Substitutions in a minibinder against a bacterial TRX domain protein

The target is a bacterial spermatogenesis-associated protein 20-like TRX domain-containing protein.

Target sequence: MPNRLANETSPYLLQHANNPVDWYPWGEEALQGSKNEDKPILLSIGYSACHWCHVMERESFEDEATVLLMNEYFVSIKVDREERPDLDAVYMEAVQMLTGSGGWPMTVFLTPEGKPFYGGTYFPPVDRFNMPGFPGSLSPWPVPTETAEAKSTESQIK

Starting binder sequence: SAPEGLLDFLEGIADFDPDEPENIEIFRALLRILDRMIRRGDLVERARRARRRVRRKLDRALRLAQ

Computed backbone of the complex, before any changes:
């Protein structure tokens, strides 16, 4: 029942090893799997002390309907920014270009070829106050602006 | 529902994308997801409409890229 994070050493990744999302670590199996299955990548980057990373986990990644959608339509990759600061830097730049803001948790959607096409930081489980919900971030993109990012920035400072 | 949320998301990307040639791969990624929705029977009629719209945008993007 544990996903592939169970074989990792990062405390942050191990925290998610029993999550029902079929999380992969960053690596060839995940990347090749995306190409072979013709599924986009859902890339999630965070760290152990990140408050909003933990909140998003409880609200979205443990929700049964969300999990089924993620496992069916995406290859989901979880990255610990402390283990992979190189990946953190690359995808933070992509999120900033796409949304105008950055921070953690970071959620980036990639084509199987690795091209970012959507992203953000924290997504609540339902839409609220210009913040798209995580299932609702699969709703019409309400804002190509910085508003939702600004409201979630607190987790990045603490 | 989750399938409705996914389709709303895809339609949003299709609505706000500019006429940039580098978006060709993004439109192709959207078509892949929509094709999968159709194969699985997830909101088939709505997914087919979205697919046609994304296809038209892809065709436009390809023409603009020469």
């Amino acid at each position: 029942m544990p996903n592939r994070l169970a074989n990792e050493t990062s405390p942050y990744l191990l925290q998610h090893a029993n999550n029902p999302v079929d999380w992969y670590p960053w690596g060839e199996e995940a990347l090749q799997g995306s190409k072979n299955e013709d599924k986009p990548i859902l890339l999630s980057i965070g760290y152990s002390a990140c408050h909003w990373c933990h909140v998003m986990e409880r609200e979205s990644f443990e929700d049964e309907a969300t999990v089924l959608l993620m496992n069916e339509y995406f290859v989901s990759i979880k990255v610990d920014r402390e283990e992979r600061p190189d990946l953190d830097a690359v995808y933070m730049e992509a999120v900033q270009m796409l949304t105008g803001s950055g921070g953690w948790p970071m959620t980036v959607f990639l084509t199987p070829e690795g091209k970012p096409f959507y992203g953000g930081t924290y997504f609540p489980p339902v839409d609220r106050f210009n913040m798209p919900g995580f299932p609702g971030s699969l709703s019409p993109w309400p804002v190509p602006t910085e508003t939702a990012e600004a409201k979630s920035t607190e987790s990045q400072i603490k | 529902s989750a399938p409705e949320g996914l389709l709303d998301f895809l339609e949003g990307i299709a609505d706000f994308d500019p006429d940039e040639p580098e978006n060709i791969e993004i439109f192709r990624a959207l078509l892949r997801i929509l094709d999968r929705m159709i194969r699985r029977g997830d909101l088939v009629e709505r997914a087919r409409r979205a697919r046609r719209r994304v296809r038209r945008k892809l065709d436009r993007a390809l023409r603009l890229a020469q």

All structures and binding outcomes here are computed predictions, and none comes from an experiment.

The first mutant changes binder Phe9 to Asn and Ile26 to Ala. Phe9, in helix 1, rests against target Phe109 and Tyr118, while Ile26, in helix 2, meets target Lys115 and Phe117. The pair is predicted to weaken binding, and no reliable pose emerges. Both substitutions remove nonpolar surface facing aromatic rings, so either could be responsible.

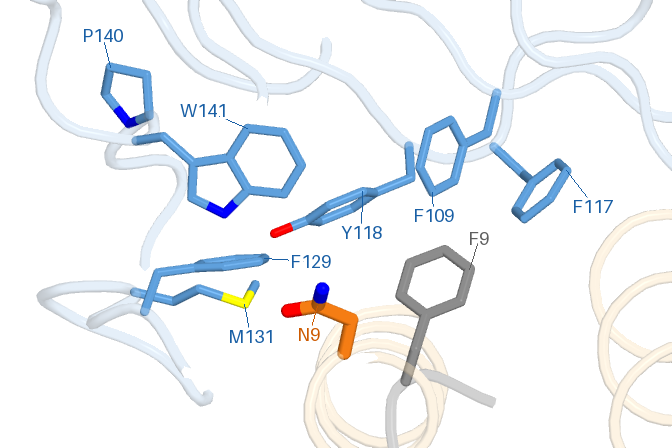
Binder Phe9 to Asn near target Phe109, Phe117 and Tyr118, with the old side chain gray, the new one orange and target residues blue. Only one of the repeated predictions is pictured each time, with dashes for its possible hydrogen bonds; the text counts only contacts that most of the models share.

Again from the starting design, Asp8 goes to Ile, Ala29 to Gln and Arg32 to His. Asp8 has no steady partner. In helix 2, Ala29 grazes target Thr111, and Arg32 touches target Pro112 and forms salt bridges with Asp38 and Glu113. The modelled interaction gets weaker, leaving the binder's placement uncertain. Crowding by the larger Gln is one possibility, but the three effects cannot be separated.

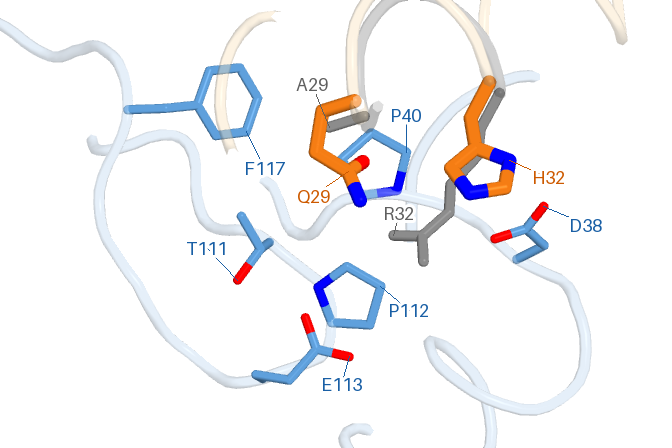
Binder Arg32 to His and Ala29 to Gln, with target Asp38, Thr111, Pro112 and Glu113.

The next mutant combines Asp8 to Asn with Arg36 to Glu. Unlike the unengaged Asp8, binder Arg36 in helix 2 lies against target Lys39 and Tyr73 and makes a salt bridge with Glu72. Predicted binding is far weaker, with no dependable pose. A likely cause is that Glu puts a negative charge beside target Glu72, though it is not tested alone.

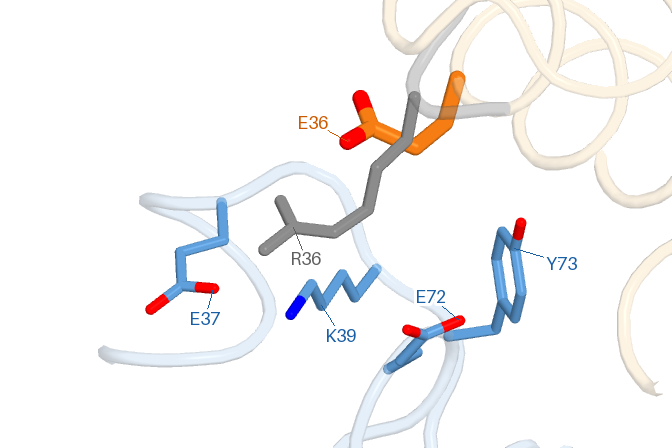
Binder Arg36 to Glu, with target Lys39, Glu72 and Tyr73.

Binder Phe9 to Met changes only the residue lying on target Phe109 and Tyr118. The modelled interaction gets much stronger, and this mutant becomes the running best. Met9 touches the same two rings, so the contacts alone do not explain the gain. Perhaps a flexible nonpolar chain fits them better than a rigid ring does.

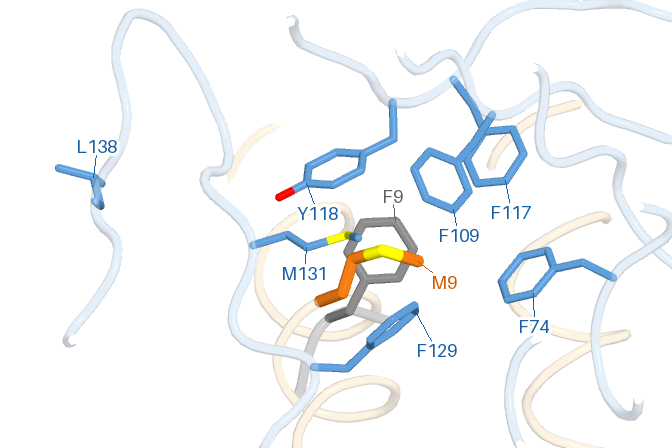
Binder Phe9 to Met, with target Phe109, Phe117 and Tyr118.

With Met9 in place, Leu30 to Asn alters a helix 2 residue that only brushes target Phe117. This is predicted to weaken binding greatly, and the binder cannot be placed with confidence. So light a contact hardly accounts for the loss. Leucine may also support the binder's own fold, a job that suits polar, helix-disfavoring Asn poorly.

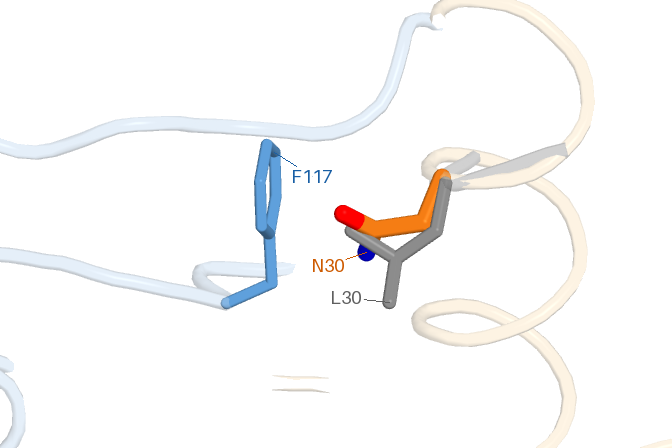
Binder Leu30 to Asn, overlaid on the earlier pose beside target Phe117.

Binder Ala2 to Val comes together with Met37 to Glu. Ala2, in helix 1, contacts target Ala65 and Leu69, and Met37, in helix 2, leans on target Tyr73. The result is a much weaker modelled interaction without a settled pose. Burying a charge against the tyrosine could be costly, although the branched Val may contribute.

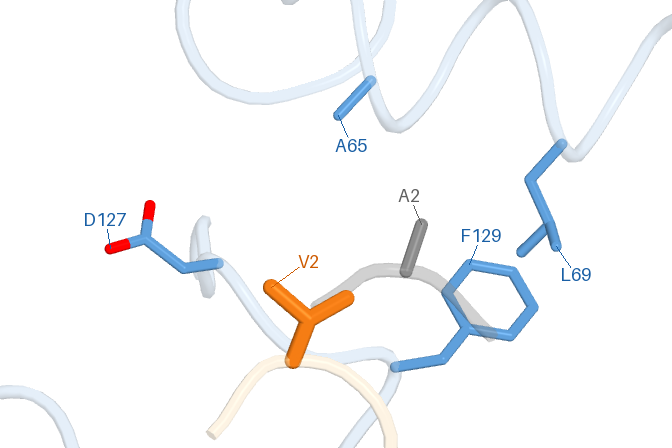
Binder Ala2 to Val, overlaid on the earlier pose near target Ala65 and Leu69.

Arg36 to Phe and Arg40 to Asn replace two helix 2 arginines, each of which touches target Tyr73 and pairs with Glu72. Arg36 also meets target Lys39 and hydrogen bonds to the Glu72 backbone. Computed binding weakens sharply. No trustworthy pose remains, but losing both positive partners of that glutamate is a plausible cause.

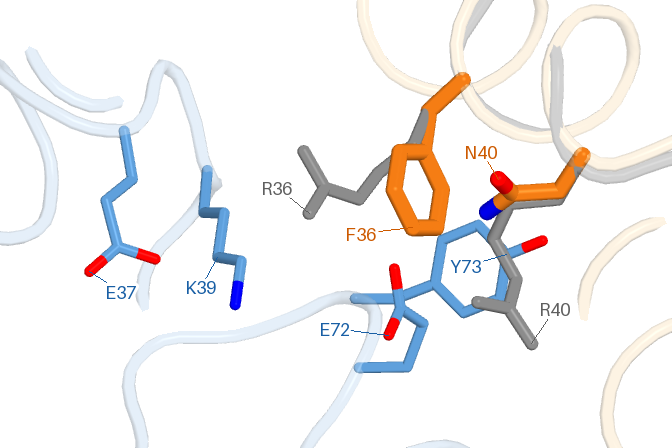
Binder Arg36 to Phe and Arg40 to Asn, overlaid on the earlier pose with target Glu72 and Tyr73.

Binder Ile33, which sits in helix 2 against target Pro40, is next changed to Lys. The modelled interaction becomes far weaker, and its geometry is unclear. This single substitution suggests that the site needs a nonpolar side chain and cannot repay the cost of stripping water from a charge.

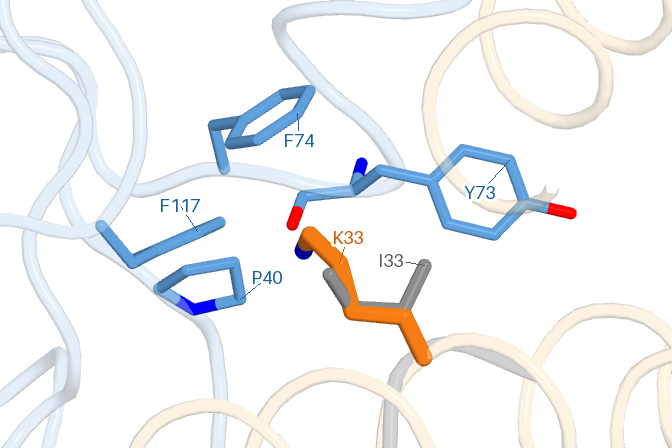
Binder Ile33 to Lys, overlaid on the earlier pose among target Pro40, Tyr73, Phe74 and Phe117.

Another mutant joins Ile13 to Phe with Glu22 to Ile. Ile13, in helix 1, lies on target Phe117 and Tyr118, and Glu22, in helix 2, has a backbone hydrogen bond with target Lys115. Together they are predicted to weaken binding severely, and no convincing pose is found. The Phe ring may be too bulky here, though position 22 could also matter.

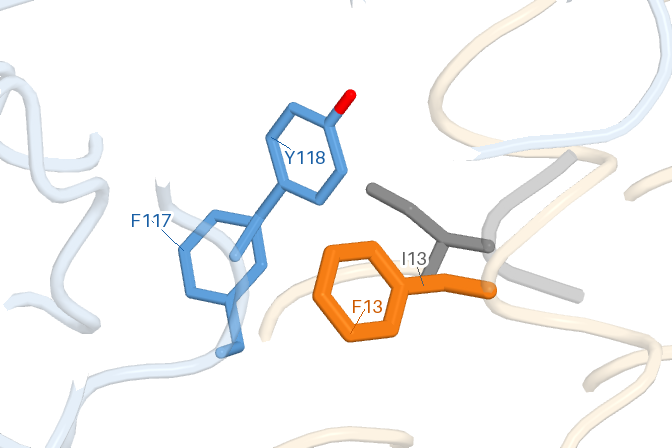
Binder Ile13 to Phe, with target Phe117 and Tyr118.

Glu22 to Gly and Ile26 to Glu revisit the binder residues that meet target Lys115, with Ile26 also covering target Phe117. Predicted binding falls steeply, and new contacts cannot be assigned. Glu is probably a poor partner for the aromatic ring despite the nearby lysine, and Gly may loosen helix 2.

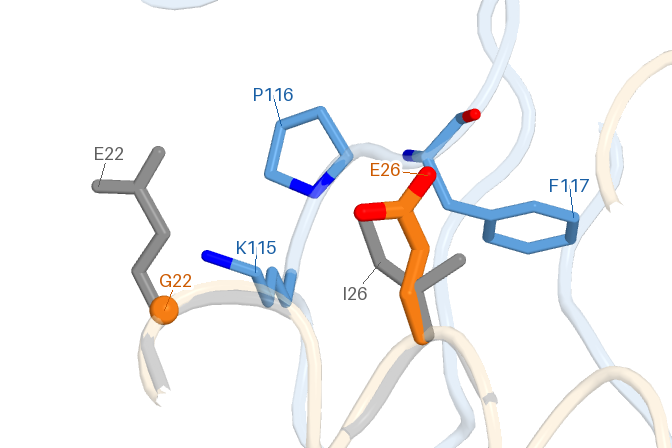
Binder Ile26 to Glu and Glu22 to Gly, overlaid on the earlier pose with target Lys115, Pro116 and Phe117.

Asp8 to Asn and Phe16 to Tyr affect two helix 1 residues with no steady target contact. The pair is predicted to strengthen binding and joins Met9 in the running best. Asn8 now grazes target Trp141, and Tyr16 rests on target Pro144. Aromatic rings pack well against proline, which may help, but neither substitution can take sole credit.

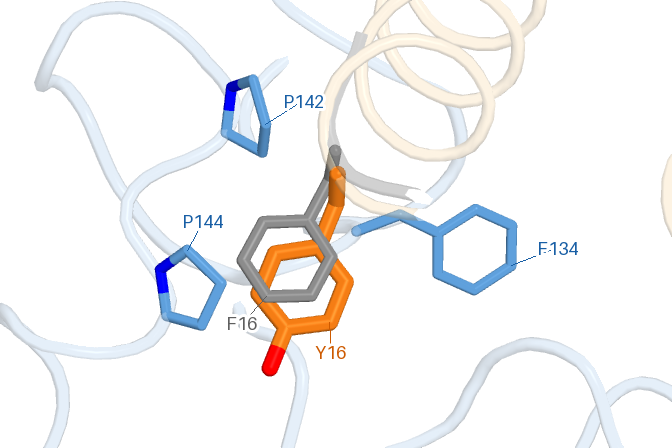
Binder Phe16 to Tyr, with target Phe134, Pro142 and Pro144.

The following mutant carries Pro3 to Ile, Pro18 to Thr and Arg32 to Ala. Pro3, in helix 1, lightly touches target Leu69, loop residue Pro18 has no steady partner, and Arg32 engages target Asp38, Pro112 and Glu113. The modelled interaction gets stronger, so all three are kept. In a shifted pose, Ile3 reaches target Tyr73, Thr18 stays unengaged and Ala32 only skims target Asp38. Binder Met9 gains target Phe129, while binder Ala2 loses target Leu69. The new nonpolar packing may explain the gain, and the Arg32 salt bridges appear dispensable here.

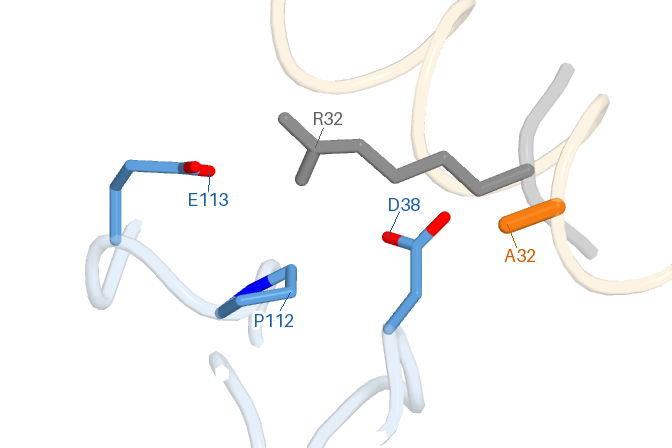
Binder Arg32 to Ala, with target Asp38, Pro112 and Glu113.

Next come binder Ala2 to Pro and Met9 to Phe. Ala2 currently touches target Ala65 and Val126, and Met9 touches target Phe109, Tyr118 and Phe129. This combination is predicted to weaken binding and is dropped. Pro2 keeps the same partners, but the pose shifts, Phe9 trades target Phe129 for Leu138, and binder Arg40 leaves target Tyr73. Given the earlier single substitution at position 9, Phe is the likelier cause.

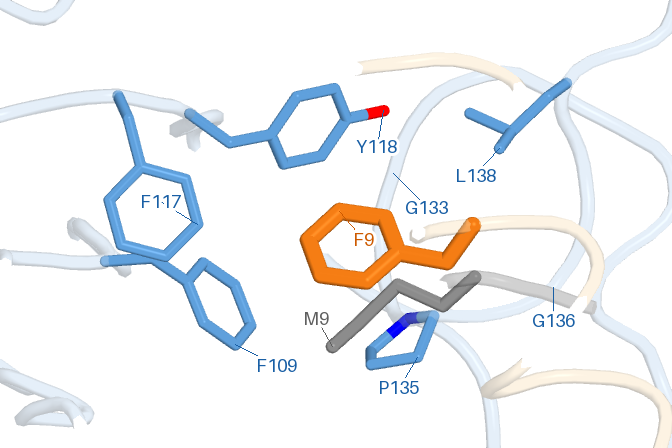
Binder Met9 to Phe, with target Phe109, Tyr118 and Leu138.

Binder Ala2 to Pro, beside target Ala65 and Val126, is now paired with Asp17 to Lys at a loop position lacking steady contacts. The modelled interaction strengthens, and both enter the running best. Pro2 nestles against target Ala65, Thr66 and Leu69, binder Ile3 gains target Leu69, and Met9 gives up target Phe129. Proline is well tolerated at the start of a helix and may improve packing there. Lys17 finds no steady partner, but its charge could still contribute.

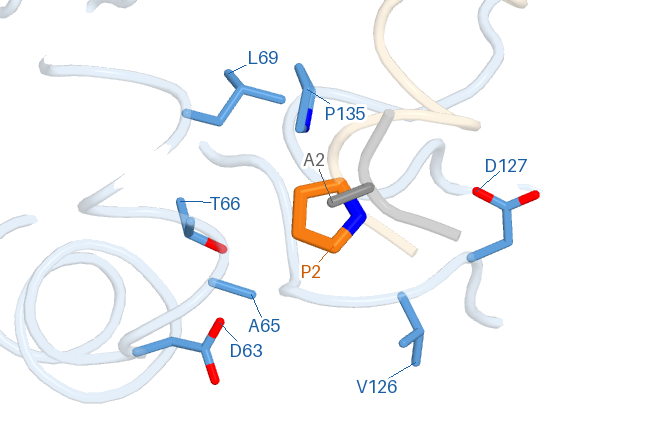
Binder Ala2 to Pro, with target Ala65, Thr66 and Leu69.

Ile26 to Trp and Met37 to Trp enlarge two binder residues, the first on target Lys115 and Phe117 and the second on target Tyr73. Binding is predicted to be much weaker, with no well-defined pose. Tryptophan is also hydrophobic, so its bulk is the probable trouble at one or both sites.

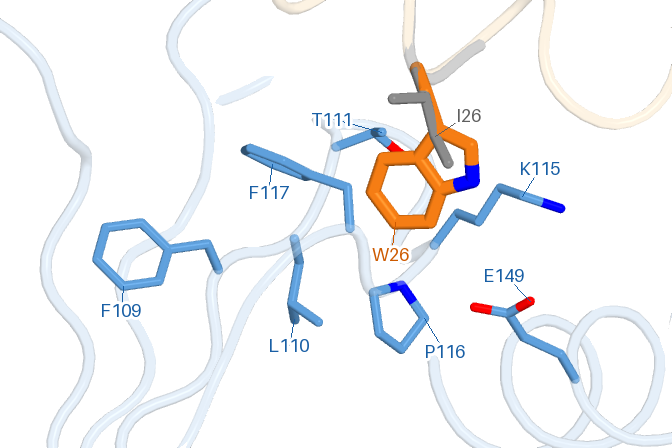
Binder Ile26 to Trp, overlaid on the earlier pose near target Thr111, Lys115 and Phe117.

Gly12 to Tyr accompanies Arg36 to Gln. Gly12, in helix 1, has no steady contact, whereas Arg36 touches target Lys39 and Tyr73, bonds to the Glu37 backbone and pairs with Glu72. The modelled interaction gets weaker. Tyr12 reaches target Tyr118 and Pro140, and Gln36 stays on target Tyr73 and hydrogen bonds to Glu72. Neutral hydrogen bonds may not make up for the salt bridge, though Tyr12 could carry its own cost.

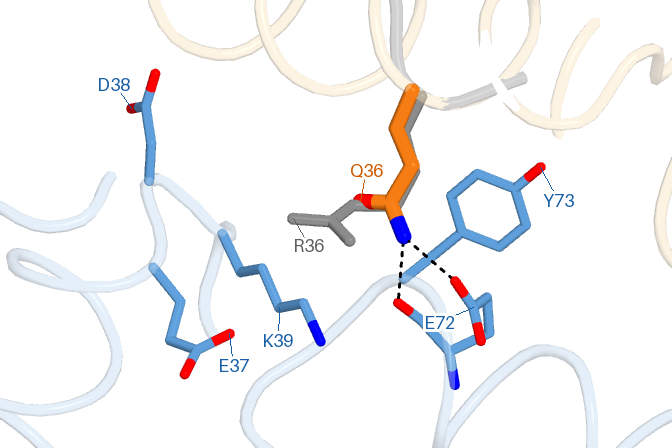
Binder Arg36 to Gln, with target Glu37, Lys39, Glu72 and Tyr73.

Binder Ile13 to Val shortens the side chain facing target Phe117 and Tyr118. Predicted binding is essentially unchanged, and the running best keeps Ile. Val13 retains both contacts while binder Met9 gains target Phe117, so the patch seems to tolerate a slightly smaller branched residue.

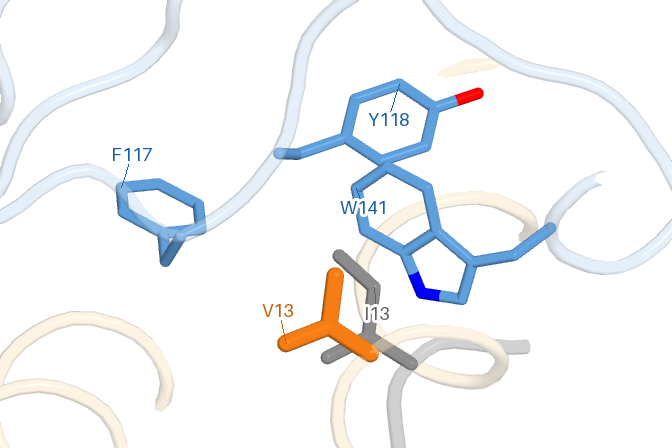
Binder Ile13 to Val, with target Phe117, Tyr118 and Trp141.

The best design overall carries Ala2 to Pro, Pro3 to Ile, Asp8 to Asn, Phe9 to Met, Phe16 to Tyr, Asp17 to Lys, Pro18 to Thr and Arg32 to Ala. It is predicted to bind much more strongly than the starting design, through a confidently modelled interface.

Final binder sequence: SPIEGLLNMLEGIADYKTDEPENIEIFRALLAILDRMIRRGDLVERARRARRRVRRKLDRALRLAQ

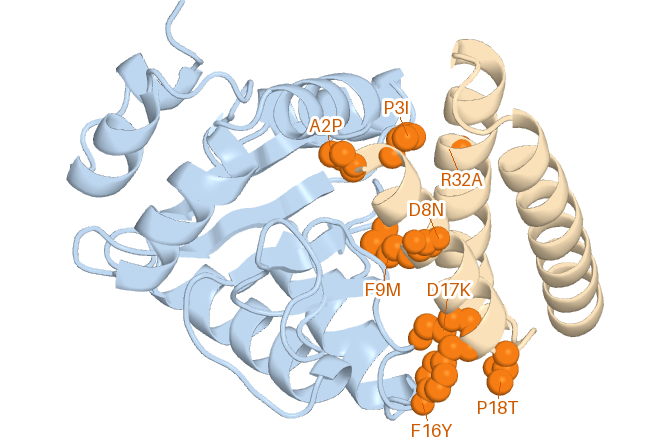
The whole final complex, with the target pale blue, the binder pale orange and side chains that differ from the start as orange spheres.

Against this target, the predictions favor medium-sized nonpolar side chains over the strand residues Phe109, Phe117 and Tyr118. In the binder, that means Met at 9, the only gain traced to a single substitution, along with Ile or Val at 13, Ile at 26 and Leu at 30. Binder Pro2, Ile3, Leu6, Ile33 and Met37 extend the nonpolar cover across target Ala65, Leu69, Tyr73, Phe74 and Pro40. The predictions also favor arginines at binder positions 36 and 40 to pair with target Glu72, whereas position 32 can do without one.

The clearest things to avoid are Asn at binder position 30 and Lys at 33, each of which greatly weakens predicted binding on its own. With less certainty, because the substitutions come in combinations, the predictions also disfavor Asn at 9, acidic residues at 26, 36 and 37, and large aromatic rings at 13, 26 and 37.